Side-chain replacements in a nanobody against a Pasteurellaceae transcriptional regulator

The starting design is a nanobody (VHH) that sets its three CDR loops and part of its framework against a predicted transcriptional regulator from Pasteurellaceae, possibly one domain of that protein.

Target sequence: MTQPEHNKLQLFTAEELAKPPFSIASRSTIWRWVKVGAFPKPIKCGRFRKWLLYDIEQWLLEQRKQALQGE

Starting nanobody: QVQLQESGGGLVQAGGSLRLSCAASGSTYPPYYMGWYRQAPGKLRELVAAINVYGTPIYADSVKGRFTISRDNAKNTVYLQMNSLKAEDTAVYYCNAFQMLRGRLLDYWGQGTQVTVSS

Computed backbone of the complex, before any changes:
Amino acid sequence: MTQPEHNKLQLFTAEELAKPPFSIASRSTIWRWVKVGAFPKPIKCGRFRKWLLYDIEQWLLEQRKQALQGE
Amino acid sequence: QVQLQESGGGLVQAGGSLRLSCAASGSTYPPYYMGWYRQAPGKLRELVAAINVYGTPIYADSVKGRFTISRDNAKNTVYLQMNSLKAEDTAVYYCNAFQMLRGRLLDYWGQGTQVTVSS
Repeated sequence: MTQPEHNKLQLFTAEELAKPPFSIASRSTIWRWVKVGAFPKPIKCGRFRKWLLYDIEQWLLEQRKQALQGE
Repeated sequence: QVQLQESGGGLVQAGGSLRLSCAASGSTYPPYYMGWYRQAPGKLRELVAAINVYGTPIYADSVKGRFTISRDNAKNTVYLQMNSLKAEDTAVYYCNAFQMLRGRLLDYWGQGTQVTVSS
């Protein structure tokens, strides 16, 4: 049996992003970062705003890349 | 604070194989990314492979198809199987763990292990 494909249903709320395994920042900080363009914009899922796993991971990798270059 | 312990480096003939291991300790939950970077003399440190907490890997183009990264979250350990080694793979290989915590980037490095590929 193959493992489930994460990308098919991989959407996360700000609350989920604030908790492990992501632990990005507090919910209020995440929304503040969105407002100033420092975090990817969510997509609208019905009445909720959620982030694609792809967008979160691209953001994380970019933070990592910038930290390496700023040394 | 997370500490990373690497093993498995050494000298190998071209076409040979090595397996690197890296164990993380001091964390209450697995780092979101674990992986390997390498640095050859006179070059910048570059990504070799990384793997997220779900087991999804990323590879540099130069190693794709030859190297396989895997992760055991229960042991907080990442492995790099390096096959079909070439002279250009010679470098110091650094284990890395990376995550965010409360808005801060947390970035941990091992001490590095030498991999030397001879003809």

Numbering is sequential along each chain and follows no antibody scheme. The nanobody meets a target loop at P20–I24 and a helical surface running from L53 to L68. CDR1 and CDR2 lie near target P21 and E57, while CDR3 follows the backbone of S23 and I24 and reaches across to R64. All structures and outcomes here are computed, and none has been checked by experiment.

Each variant is built on, and compared with, the best design so far, called the reference. Replacements are always in the nanobody.

1. M100F replaces a CDR3 methionine that rests on target I24 and W59. Predicted binding is essentially unchanged, and the reference stays. Phenylalanine keeps both partners and also reaches L60 and Q63. This largely hydrophobic patch seems to accept a flexible chain or a ring, without rewarding the extra contact.

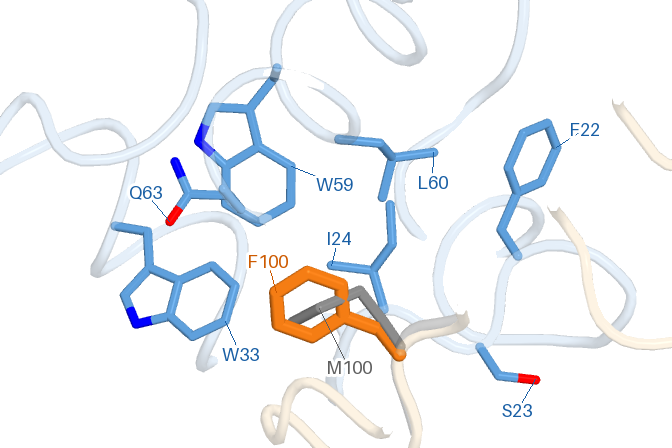
M100F near target I24, W59, L60 and Q63, with the old side chain gray, the new one orange and target residues blue. Only one of the repeated predictions is pictured each time, with dashes for its possible hydrogen bonds; the text goes by what most predictions agree on, which may be fewer bonds.

2. D107Y removes a CDR3 aspartate lying close to the like charge of target E71. The variant scores level with the reference and is not kept. Tyrosine touches A67 and hydrogen-bonds to E71, and nanobody F98 gains contact with Q63. Relieving the apparent repulsion brings no evident benefit, perhaps because E71, the last residue of the chain, is mobile.

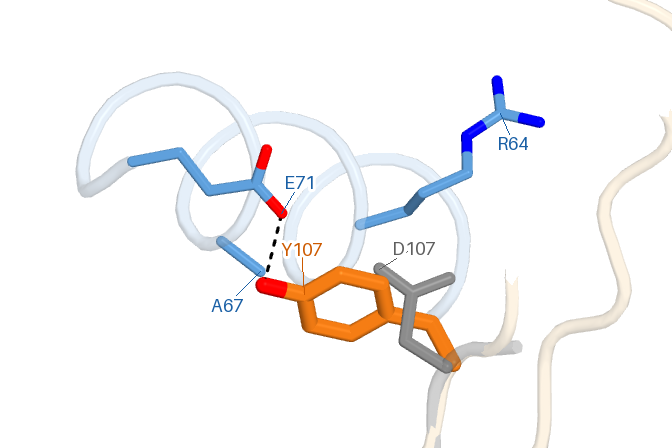
D107Y beside target R64, A67 and E71.

3. Y33A+I58V+G103A alters a CDR1 tyrosine lying against target L61, a CDR2 isoleucine that grazes L61, and a CDR3 glycine whose backbone bonds to that of I24. Predicted binding is much weaker, and the variant is dropped. No reliable complex emerges. Losing the ring or restricting the glycine's backbone could be responsible, but the effects cannot be separated.

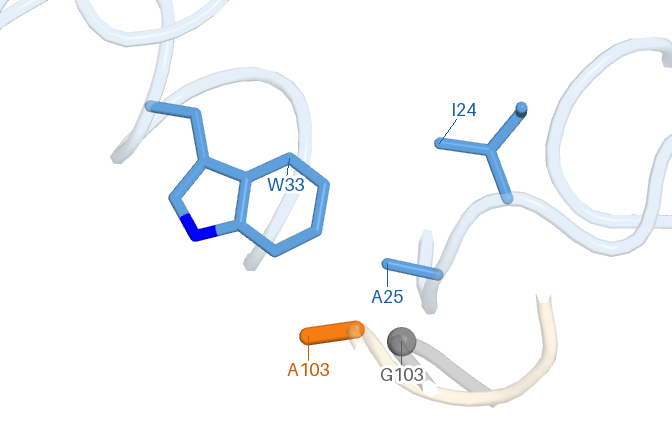
G103A beside target I24, A25 and W33.

4. Y29P+Y32F+N96Y changes two CDR1 tyrosines and a CDR3 asparagine. Y29 touches target P20, Y32 sits among P21, F22 and L60 and hydrogen-bonds to E57, and N96 bonds to R64. The variant scores far below the reference. The new residues keep most of these neighbors, but both hydrogen bonds disappear, although nanobody Y33 forms one to E57. The missing hydroxyl at 32 is a plausible cause, with proline's rigidity and the bulk at 96 also in question.

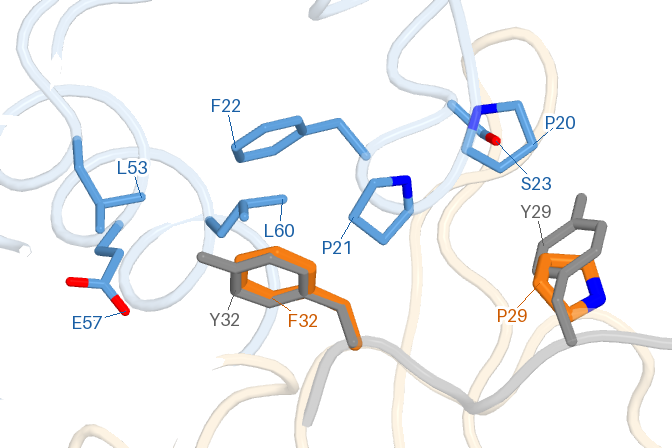
Y32F and Y29P with target P20, P21, F22, E57 and L60.

5. Y32D, on its own, replaces the CDR1 tyrosine that contacts target P21, F22, E57 and L60. The modelled interaction gets much weaker, and the nanobody has no dependable placement. Aspartate probably fails in two ways: it cannot cover the hydrophobic residues, and it brings negative charge toward E57.

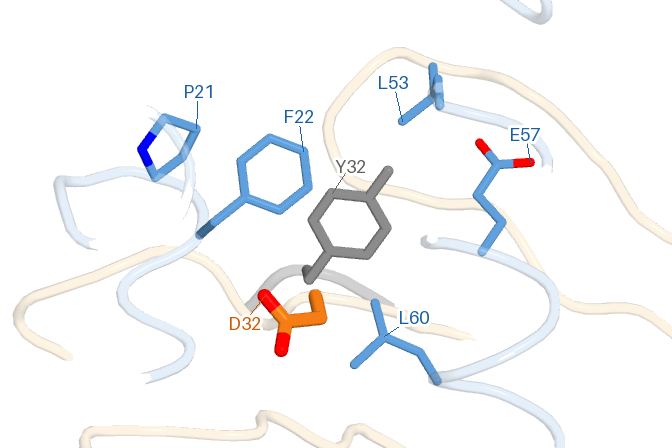
Y32D among target P21, F22, L53, E57 and L60.

6. N96A removes the CDR3 amide that hydrogen-bonds to target R64. Predicted binding holds about steady, and the reference is retained. Alanine only brushes R64, while nanobody F98 picks up L61. The bond appears dispensable here, so its loss alone is unlikely to explain variant 4.

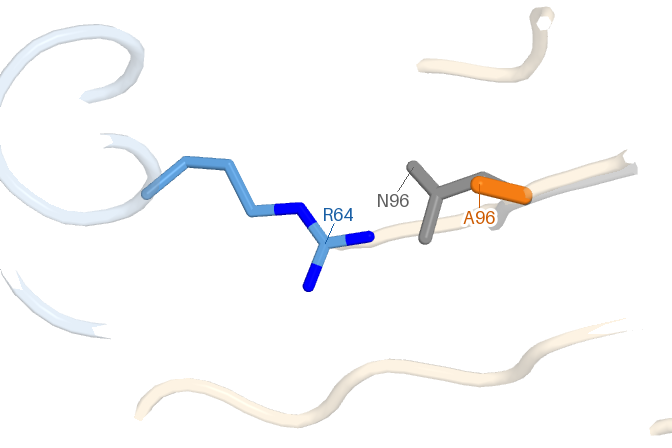
N96A beside target R64.

7. Y54N+T56S+L105F replaces Y54, which leans on target L53, and T56, which has no lasting partner, both in CDR2, along with L105 of CDR3, which touches Q63. Predicted binding is stronger, and this becomes the reference. F105 spreads over Q63, R64 and A67, whereas N54 makes no regular contact and S56 skims T2. Elsewhere, nanobody Y33 bonds to E57, F98 meets L61 and M100 meets W33. The ring's wider coverage of the helix is a likely contributor, though it is not tested alone.

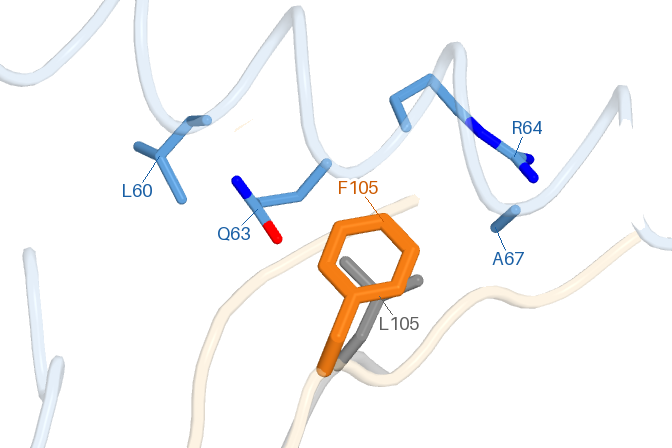
L105F against target L60, Q63, R64 and A67.

8. Q99G removes a CDR3 side chain that has no persistent contact with the target. The replacement is computed to be favorable and is carried forward. Glycine makes only marginal contact with target L60, too little to explain the gain. It may instead let the loop settle more comfortably between nanobody F98 and M100.

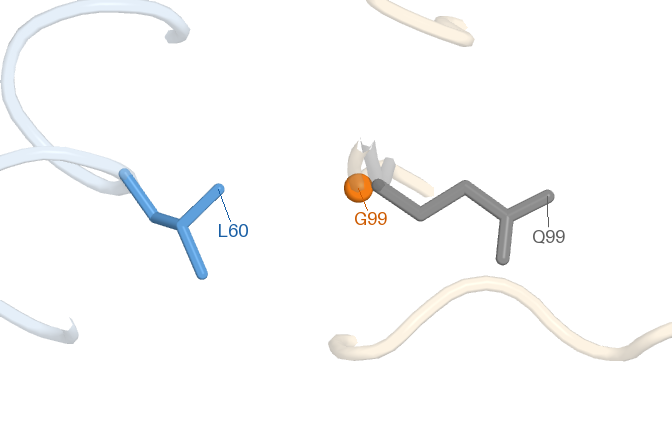
Q99G near target L60.

9. V53A+N54F+D107E changes two CDR2 residues, V53 on target P21 and the unengaged N54, together with D107 in CDR3, which by now forms a salt bridge with R64 while still lying near E71. The modelled interaction gets stronger, giving a new reference. A53 keeps P21, and F54 nestles against F12, P21 and F22. E107 retains the salt bridge, lies along R64 and is no longer close to E71. Nanobody Y37 and N96 gain hydrogen bonds to R64 and M100 reaches L60, while Y33 leaves L61 and Y37 gives up its packing against R64 and L68. Both the aromatic cluster and the better-placed charge may help.

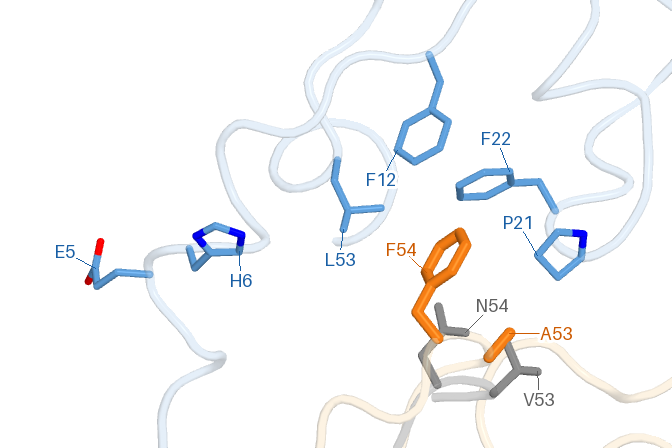
N54F and V53A with target F12, P21, F22 and L53.

10. N52V+A53R+E107Y replaces the CDR2 asparagine bonded to target E57, the adjacent alanine on P21, and the CDR3 glutamate paired with R64. The variant scores far below the reference, and no convincing binding mode is found. Valine cannot supply the side-chain hydrogen bond, arginine may crowd P21, and tyrosine forfeits the salt bridge. Tyrosine at 107 is tolerated in variant 2, but that reference lacks the bridge.

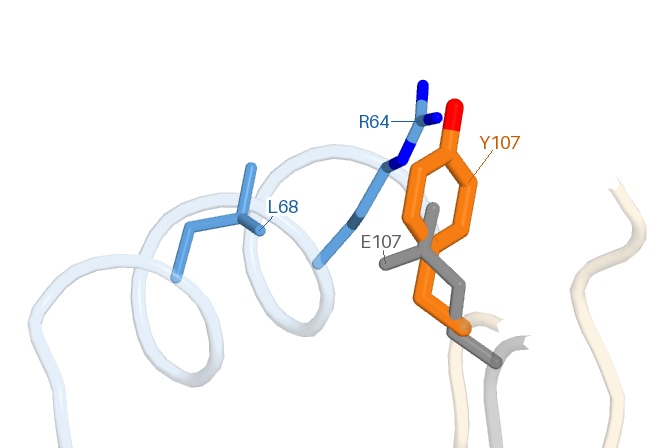
E107Y, laid onto the earlier design's pose, beside target R64 and L68.

11. A53P puts proline in place of the CDR2 alanine that touches target P21. Predicted binding is much the same, so alanine stays. Proline keeps the contact, though nanobody F54 loses P21 and E107 no longer packs closely along R64. Compact nonpolar residues seem broadly interchangeable here.

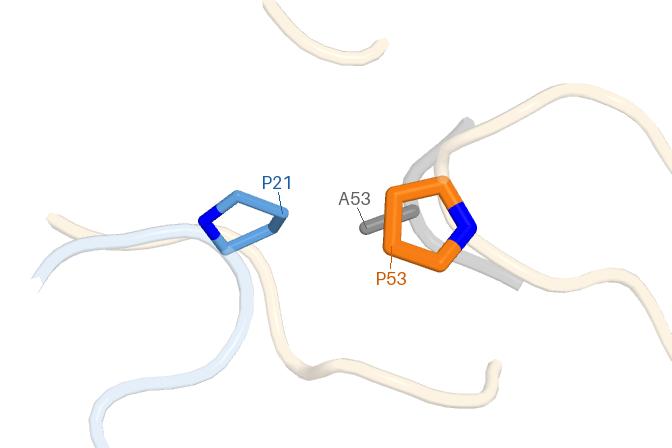
A53P against target P21.

12. Y29D replaces a CDR1 tyrosine that now only grazes target S23. The change is computed to be neutral and is not adopted. Aspartate lightly touches P20 and S23. The position probably lies at the exposed rim, where even a charge costs little, in contrast to the same replacement at 32.

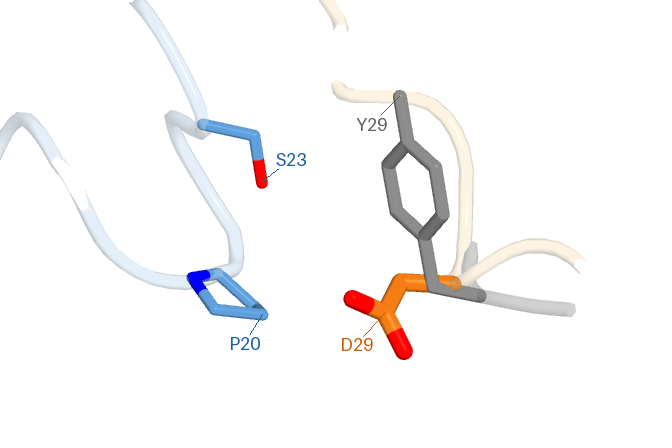
Y29D near target P20 and S23.

13. Y33W+G99Y+R102F changes Y33 of CDR1, which now bonds to target E57 and rests on E57 and L60. In CDR3 it changes G99, just within reach of L60, and R102, whose backbone pairs with S23. Predicted binding is far weaker, with no trustworthy arrangement of the complex. Tryptophan lacks the hydroxyl, and a ring at 99 may undo the benefit of glycine, but no single cause is isolated.

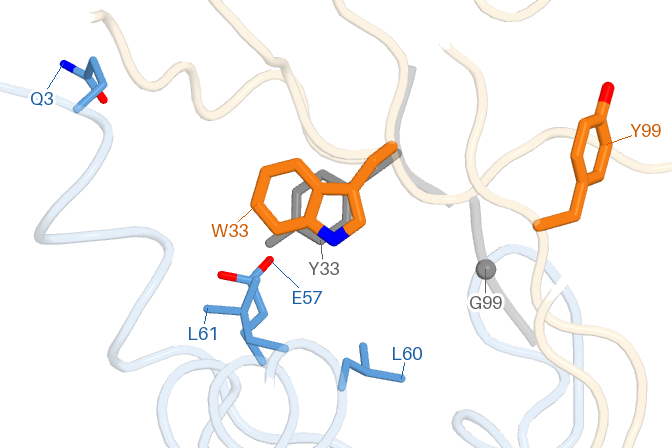
Y33W and G99Y with target Q3, E57, L60 and L61.

14. Y32I+I58H+F98L replaces the CDR1 tyrosine spanning target P21, F22, E57 and L60, a CDR2 isoleucine now touching M1, and the CDR3 phenylalanine covering L60, L61 and R64. The combination is computed to be strongly unfavorable, and the model cannot place it with confidence. Removing two central rings probably leaves the helix poorly covered, while the part played by histidine is unknown.

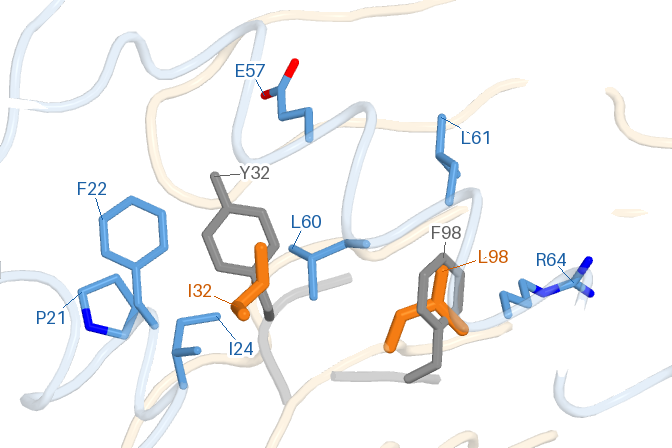
Y32I and F98L with target P21, F22, E57, L60, L61 and R64.

15. F54Q+S56G+R102T alters F54, set against target F12, P21 and F22, and S56, touching P4, both in CDR2, plus R102 in CDR3, backbone-bonded to S23. The modelled interaction gets weaker, and the reference stands. Q54 brushes many residues without settling on any, and G56 just reaches Q3. T102 preserves the backbone bond, which needs no particular side chain. Loss of the hydrophobic ring at 54 is the likeliest explanation, though unproven.

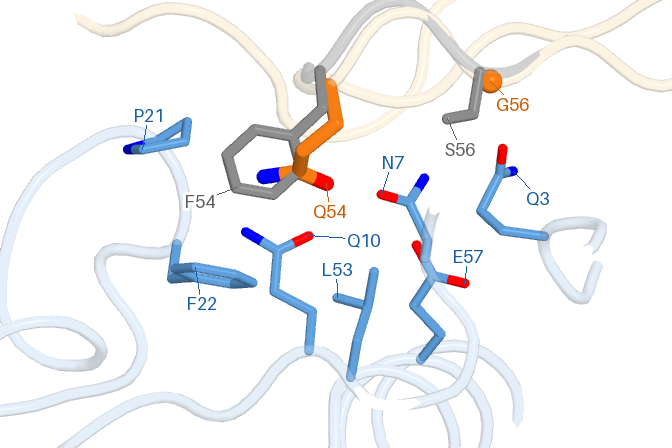
F54Q and S56G with target Q3, N7, Q10, P21, F22 and L53.

16. Y32I is now made alone, at the CDR1 tyrosine that lies on target P21, F22 and L60 and bonds to E57. It scores far below the reference. Isoleucine keeps F22 and L60 but loses P21 and E57, suggesting that hydrophobicity without tyrosine's reach and hydroxyl is insufficient. This replacement could by itself account for much of the decline in variant 14.

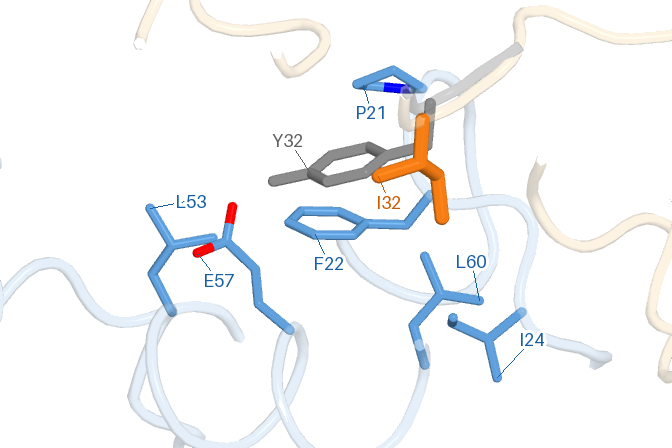
Y32I among target P21, F22, E57 and L60.

17. Y33D+N96L+F98Y changes Y33 in CDR1, which engages target E57 and L60, and two CDR3 residues: N96, bonded to R64, and F98, lying on L60, L61 and R64. Predicted binding is much weaker, and no credible complex is obtained. Aspartate would put a like charge beside E57, and the hydroxyl at 98 might be buried without a partner. The contributions remain unresolved.

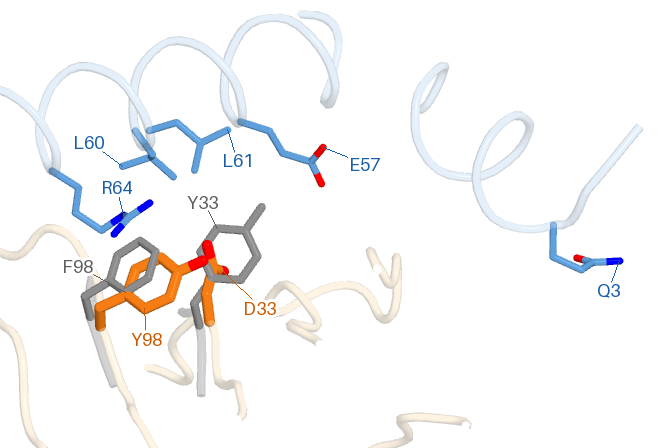
Y33D and F98Y with target E57, L60, L61 and R64.

The best design overall is variant 9, which carries V53A+Y54F+T56S+Q99G+L105F+D107E relative to the start. Its predicted binding is much stronger than the starting design's, and its interface is modelled with confidence.

Final nanobody: QVQLQESGGGLVQAGGSLRLSCAASGSTYPPYYMGWYRQAPGKLRELVAAINAFGSPIYADSVKGRFTISRDNAKNTVYLQMNSLKAEDTAVYYCNAFGMLRGRFLEYWGQGTQVTVSS

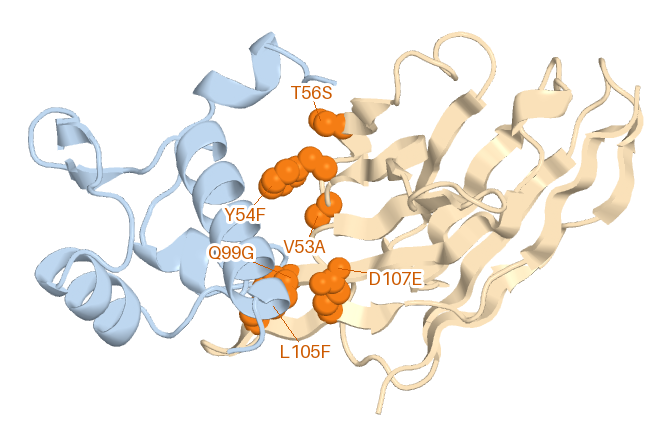
The whole final complex, with the target pale blue, the nanobody pale orange and side chains that differ from the start as orange spheres.

The predictions favor, most clearly, tyrosine at nanobody position 32, whose ring covers target P21, F22 and L60 while its hydroxyl meets E57. Glycine at 99 also has support from a single replacement. Combined replacements suggest keeping Y33 and N52 as further donors to E57, phenylalanine at 54 against F12, P21 and F22, phenylalanines at 98 and 105 over the L60–A67 helical surface, and glutamate at 107 opposite R64. Position 100 suits methionine or phenylalanine, and 53 a compact nonpolar residue. The backbone at 102 and 103 is best left free to pair with target S23 and I24.

There is more latitude at 29, and alanine is tolerated at 96 in the starting design. The predictions disfavor any tested substitute for Y32 and, less certainly, acidic residues facing E57, a polar residue at 54, and added bulk at 99.